Editing a minibinder against NuoE

The target, bacterial NADH-quinone oxidoreductase subunit NuoE: MIPETLRNELSEHCAHYPSRQVGLIYVLQKLQEHYGGWLPDEAIRQAADIVGVPEPEVEGVATFYNWFFREPVGKTIIACCDSISCYLCGCEAVIDRLKNRLGIEIGQTTPDGQFTLLPVVCLGNCDRAPSILVGDTLYERVTPEMVDEILARHSREAKEGRP

The starting binder, 92 residues long: GMEEKIKELKKLFKELMEEVKNVKKYSAFMYMELREIRETIESEMSESKAILALGLIYVQKEKFEKKGEPKIVKILEEMANVAKEVLEELRN

Structure prediction before any mutation:
């Protein structure tokens, strides 16, 4: 369930576009934030009702884009490049360190719910590699040694943000 | 025509990406989001694709407004205007 005030804000936002359907991505982003970083079935139904589109259309958008999550994820997303060009720049060693320190594989969430490790296609070039995104923070030229400090920094911030 | 408007969207996207390269705080995740705009514009255009393109463009415009990137915001606003014209033609 979402507060009536949030529902009204999202509906009003959609009304400002040339058609309400334009607001679907915005609505899904706000509902994902409301539900703690993912979209339960309830959110899909709410988005369909608010925007005025069929639920299958909402589901299609929610599953097509890799920044919408249809199952619970960690409070902090760690995105790392697994492309061949980043592999040649040492990205594999960084990913291996992340897996080892977090105790998870790519696509999994740590048992304490702090982190989810996701693959992404690197859009930069090798002079920035290896790069990882941790929450909203981009780290460049990452070494396996840097991983420990990065994780410690973001573990502290995640705990401070808990109620 | 719609074909010329789609060519204009592609041109504006190239201009957008040239400006984005100069943003020091641009993350890999935001680059992936911008790439989805390109993929939508380059796909076979339909009413649903035009609507998705508009939605993606407006979300990015809000993000770059928060980052204080007025040149990028202006390009995204121009893209939104052209995409609205494409949508209108598809509905007629």
């Amino acid at each position: 369930m979402i507060p009536e005030t949030l529902r009204n804000e999202l509906s009003e936002h959609c009304a400002h576009y040339p058609s309400r359907q334009v607001g679907l991505i915005y609505v899904l982003q706000k509902l994902q934030e409301h539900y703690g970083g993912w979209l339960p079935d309830e959110a899909i139904r709410q988005a369909a009702d608010i925007v005025g589109v069929p639920e299958p259309e909402v589901e299609g958008v929610a599953t097509f884009y890799n920044w919408f999550f249809r199952e619970p994820v960690g409070k902090t997303i760690i995105a790392c490049c697994d492309s061949i060009s980043c592999y040649l720049c040492g990205c594999e060693a960084v990913i291996d360190r992340l897996k080892n320190r977090l105790g998870i594989e790519i696509g999994q969430t740590t048992p304490d719910g702090q982190f989810t490790l996701l693959p992404v296609v690197c859009l930069g070039n090798c002079d920035r590699a290896p790069s990882i995104l941790v929450g909203d923070t981009l780290y460049e030229r990452v070494t396996p040694e840097m991983v420990d400090e990065i994780l410690a920094r973001h573990s502290r911030e995640a705990k401070e943000g808990r109620p | 025509g719609m074909e010329e408007k789609i060519k204009e969207l592609k041109k504006l996207f190239k201009e957008l990406m040239e400006e984005v390269k100069n943003v020091k705080k641009y993350s890999a995740f935001m680059y992936m989001e911008l790439r989805e705009i390109r993929e939508t514009i380059e796909s076979e255009m339909s009413e649903s694709k035009a609507i998705l393109a508009l939605g993606l463009i407006y979300v990015q415009k809000e993000k770059f407004e928060k980052k204080g990137e007025p040149k990028i915001v202006k390009i995204l606003e121009e893209m939104a205007n052209v995409a609205k014209e494409v949508l209108e033609e598809l509905r007629n």

The target's site includes helical V22, I25, Y26 and Q29, loop residues Y65, W67 and L123, and strand residues I77, V120 and L133. Nothing here has been made or assayed; structures and outcomes are all computed. Each variant is built on the template, the best design so far.

1. Problem: Binder E33 rests against target W67, and binder V59 against target I25 and Y26. Is predicted binding weaker or stronger with E33->L + V59->D? Solution: Far weaker. No reliable pose emerges. Burying a charge at 59 is a plausible cause, though the edits are not separated.

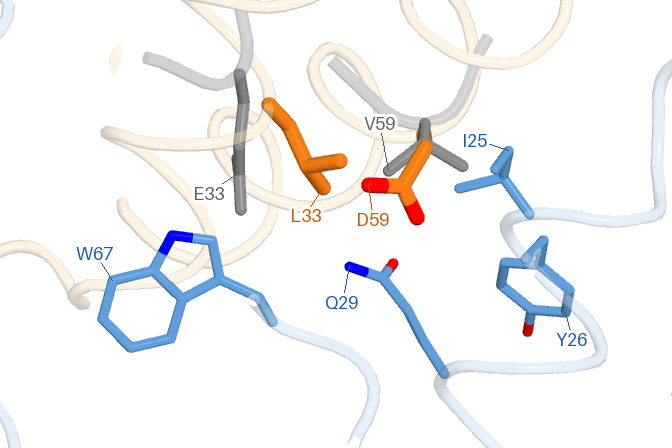
E33->L + V59->D, with old side chains gray, new ones orange, and target I25, Y26, Q29 and W67 blue. Throughout, dashed lines are the polar contacts of just the one model drawn; the text goes by what most predictions agree on, which may be fewer bonds.

2. Problem: V59->T alone alters that contact with target I25 and Y26. Is this variant predicted to bind more tightly than the template? Solution: No, far less tightly, with no dependable pose. Threonine nearly matches valine's shape, so its polarity is the likely trouble.

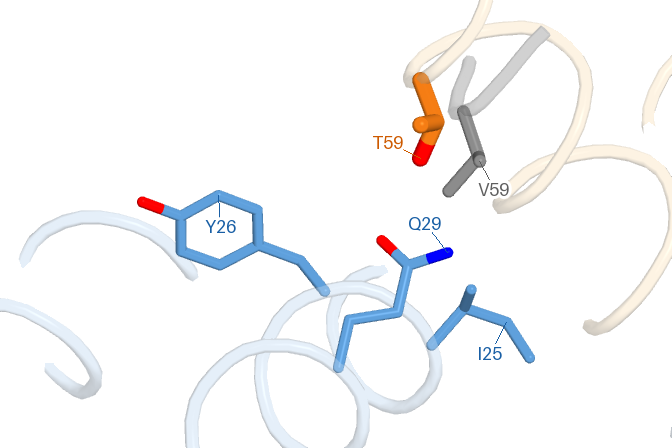
V59->T beside target I25, Y26 and Q29.

3. Problem: Binder G55 grazes target V22 and I25, L56 meets target I25, Y65 and W67, and R91 brushes target S19 and Q21. What does G55->N + L56->V + R91->K do to the modelled complex? Solution: It greatly weakens it, leaving the placement uncertain. Crowding at 55 or lost bulk at 56 could be responsible.

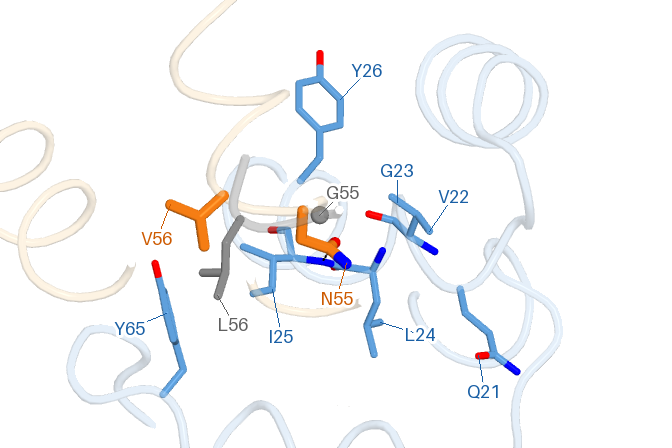
G55->N + L56->V near target V22, I25 and Y65.

4. Problem: Binder Y58 lies against target Y17 and V22, and V59 against target I25 and Y26. Should Y58->A + V59->S go into affinity maturation? Solution: No; predicted binding falls sharply. The binder finds no convincing pose, probably because both edits strip nonpolar surface from its third helix.

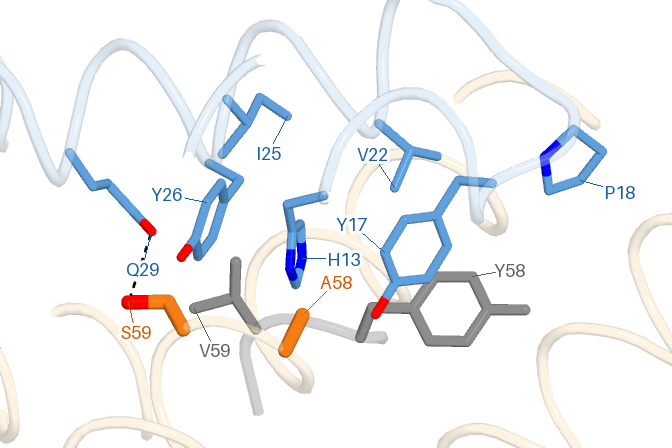
Y58->A + V59->S near target Y17, V22, I25 and Y26.

5. Problem: Binder E33 contacts target W67, R35 target L123, and L56 target I25, Y65 and W67. Would E33->R + R35->M + L56->K be worth keeping? Solution: No, computed binding declines steeply, and no pose is trustworthy. Lysine in a hydrophobic patch is one suspect among the three.

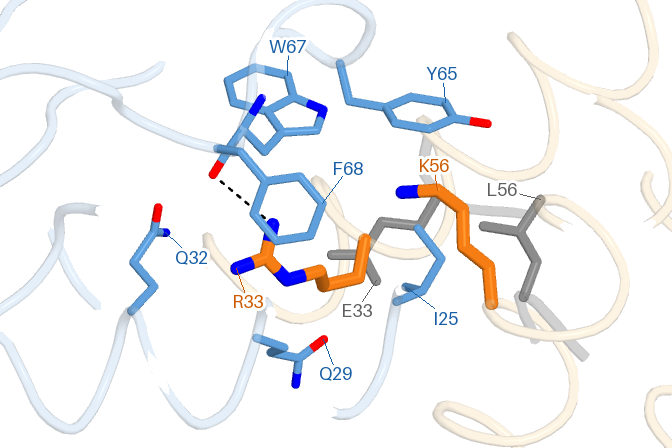
E33->R + L56->K near target I25, Q29, Y65 and W67.

6. Problem: Binder Y31 leans on target L123, and E33 on target W67. Is predicted binding weaker or stronger with Y31->R + E33->D? Solution: Weaker. Binder R31 only skims target L123 and L138, while D33 hydrogen-bonds to target Y65. Lost aromatic packing may outweigh the new bond.

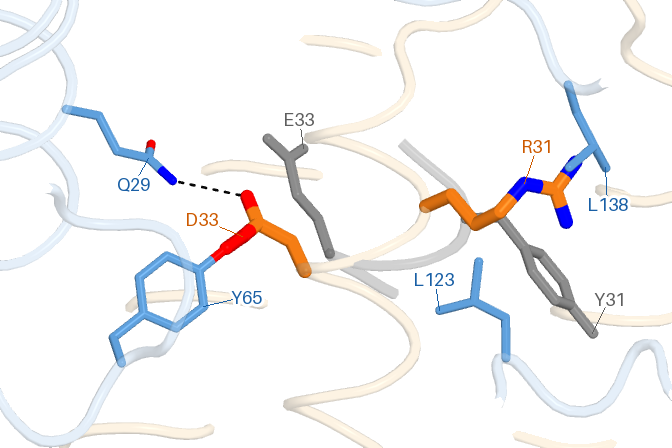
Y31->R + E33->D near target Y65, L123 and L138, with the old binder laid onto the new pose.

7. Problem: Binder F29 packs against target W67. Is the F29->I variant predicted to bind more tightly than the template? Solution: Yes, and it becomes the template. Binder I29 only grazes target L133, G135 and D136, but T40 gains a hydrogen bond to target Y65, and L52 reaches target V61. Removing the ring may let the binder settle better elsewhere.

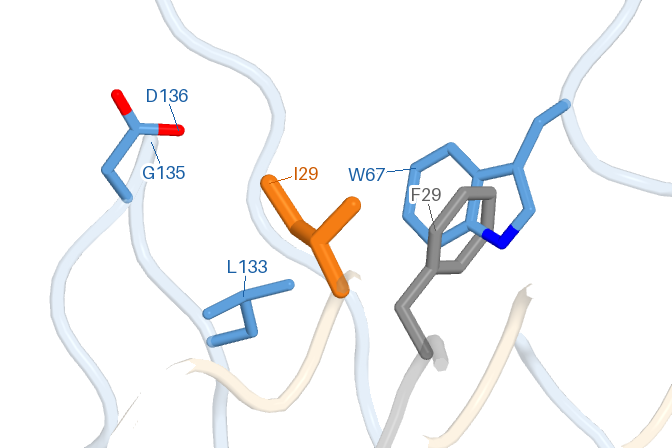
F29->I with target W67, L133, G135 and D136.

8. Problem: Binder Y26 brushes target L138, while I29 and T40 make the contacts just described. What does Y26->I + I29->P + T40->L do to the modelled complex? Solution: It weakens it. Binder I26 and P29 touch the target only lightly, and L40 has no steady partner. Losing threonine's hydrogen bond may matter, as may placing proline in a helix.

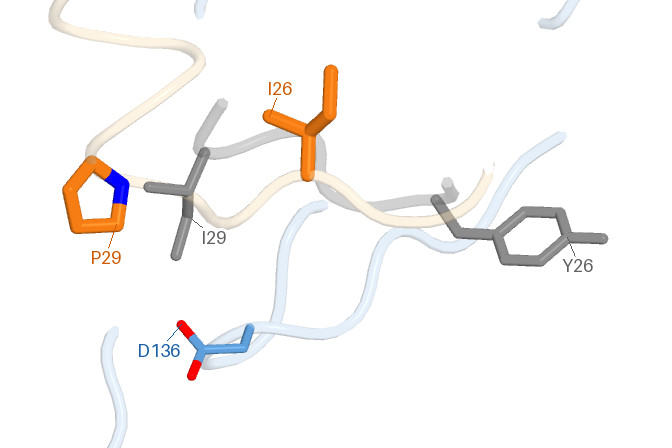
Y26->I + I29->P near target D136, with the old binder laid onto the new pose.

9. Problem: Binder R35 now skims target V121 and C122, and L56 sits against target I25 and Y65. Should R35->S + L56->F go into affinity maturation? Solution: Yes; predicted binding rises, and both join the template. Binder S35 grazes target L123, F56 keeps leucine's partners, and K63 gains a hydrogen bond to target Q29. The ring may fill the hydrophobic patch better, though neither edit is tried alone.

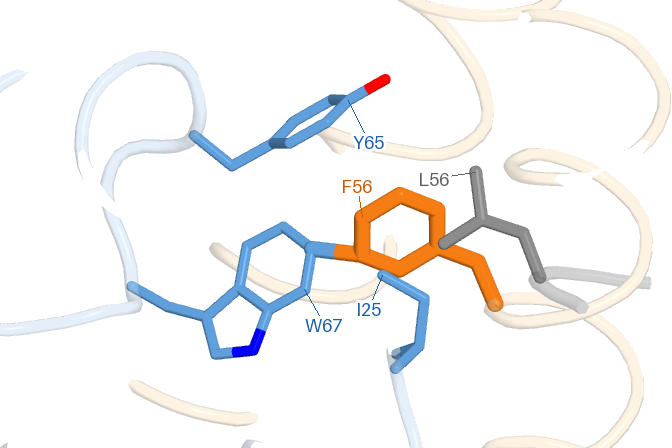
L56->F with target I25, Y65 and W67.

10. Problem: Binder S35 scarcely reaches target L123. Would S35->Y be worth keeping? Solution: Not especially; computed binding barely changes, and the template stands. Binder Y35 meets target V121, but Y31 trades target L133 for G124, and E36 loses its packing against target W67. Gains and losses may cancel.

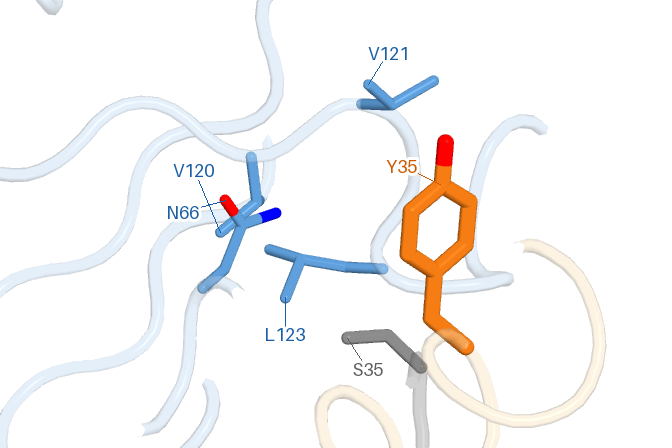
S35->Y with target N66, V120, V121 and L123.

11. Problem: Binder G55 lightly touches target V22 and I25. Is predicted binding weaker or stronger with G55->Q? Solution: Far weaker, with no credible pose. Like the asparagine in variant 3, glutamine probably finds no room between the helices.

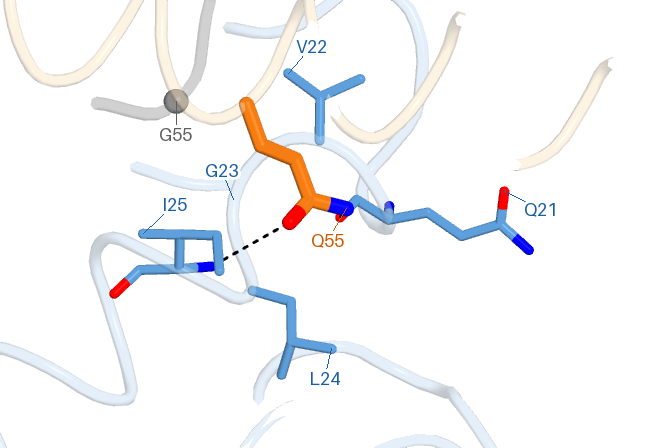
G55->Q beside target Q21, V22 and I25.

12. Problem: Binder Y31 contacts target L123 and L133, while E33 hydrogen-bonds to target Q29 and rests on target W67. Is the Y31->R + E33->M variant predicted to bind more tightly than the template? Solution: No, less tightly. Binder R31 retains only target L133, and M33 only target W67. New salt bridges elsewhere apparently cannot repay the lost packing and hydrogen bonds.

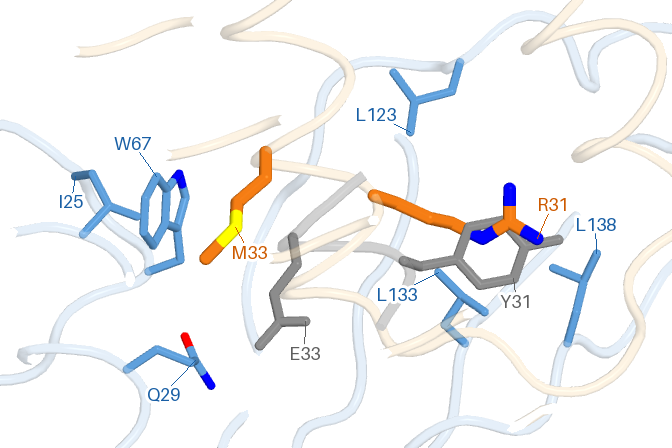
Y31->R + E33->M with target Q29, W67, L123 and L133.

13. Problem: E33->L alone replaces the binder's partner for target Q29 and W67. What does it do to the modelled complex? Solution: It weakens it. Leucine keeps target W67 but cannot hydrogen-bond to target Q29. Binder E36, T40 and L52 also lose their respective holds on target N66, Y65 and V61, suggesting a shifted fit.

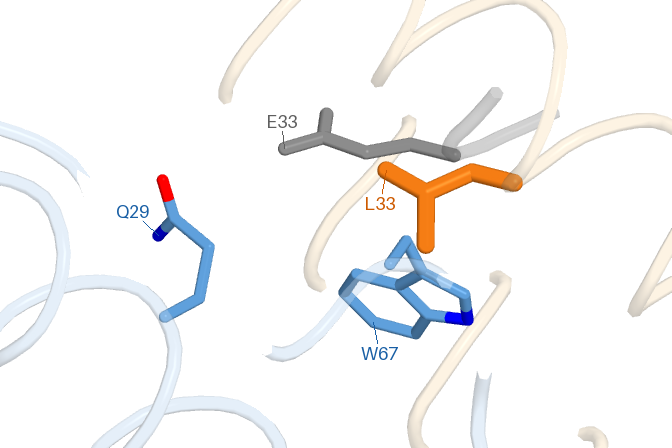
E33->L with target Q29 and W67.

14. Problem: E33->M puts a flexible nonpolar chain beside those same partners, target Q29 and W67. Should it go into affinity maturation? Solution: No; predicted binding drops. Methionine touches both, yet the hydrogen bond and the same three outlying contacts vanish. Glutamate's polar tip likely helps position the binder.

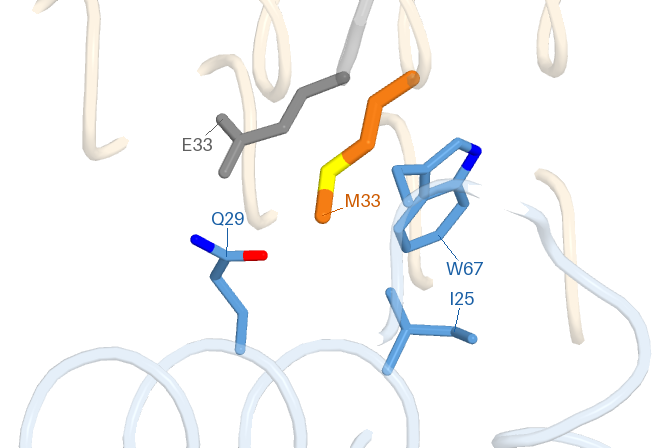
E33->M with target I25, Q29 and W67.

15. Problem: Binder A28 contacts target L133 and shares a backbone hydrogen bond with target G135; I29 grazes target I77, and S35 target L123. Would A28->Q + I29->D + S35->Y be worth keeping? Solution: Yes, predicted binding improves, and all three are kept. Binder Q28 spreads across target W67, I77 and L133 and hydrogen-bonds to target I77, G135 and D136. Binder D29 meets target W67, and Y35 hydrogen-bonds to the target backbone at C122, L123 and G124. Since S35->Y alone is neutral, the gain seems to need at least one of the other edits.

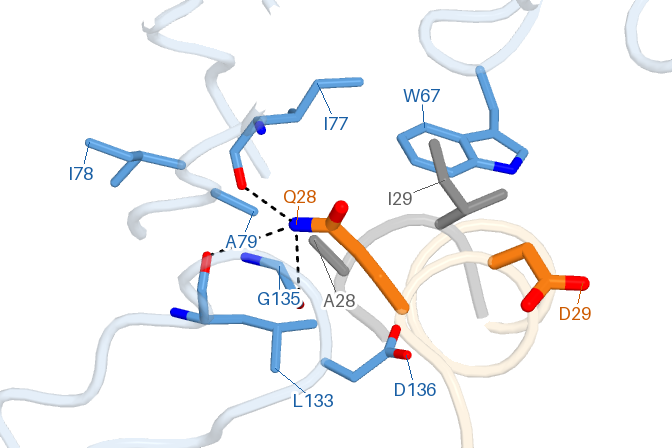
A28->Q + I29->D with target W67, I77, L133, G135 and D136.

Variant 15 is the best design, predicted to bind far better than the start. It carries A28->Q + F29->D + R35->Y + L56->F.

Its sequence: GMEEKIKELKKLFKELMEEVKNVKKYSQDMYMELYEIRETIESEMSESKAILALGFIYVQKEKFEKKGEPKIVKILEEMANVAKEVLEELRN

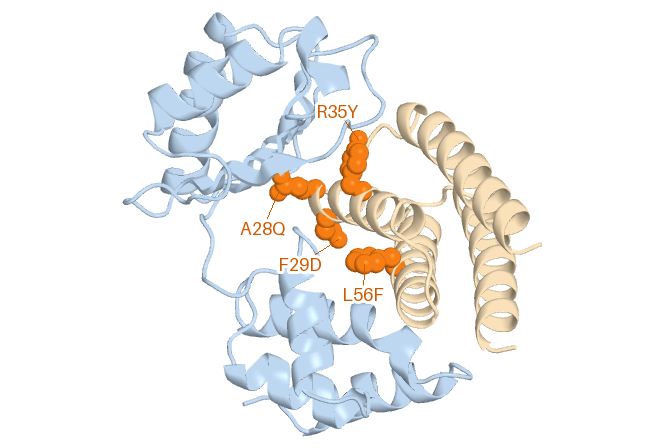
The final complex, target pale blue and binder pale orange, with side chains that differ from the start as orange spheres.

What does this target want? On the binder's third helix, the predictions favor a nonpolar face: I51, L54 and Y58 against target V22, L52 and F56 against target I25 and Y65, and V59 against target Y26, with glycine at binder position 55.

On the second helix, they favor packing combined with hydrogen bonds. Binder Y31 and M32 cover target L133, W67 and V120. Binder Q28, Y35 and E36 offer long side chains whose polar tips reach the target backbone, while E33 and T40 bond to target Q29 and Y65.

The predictions argue against polarity at binder position 59, bulk at 55 and nonpolar replacements at 33. Lysine at 56 and arginine at 31 also look unfavorable, though each appears only alongside other edits.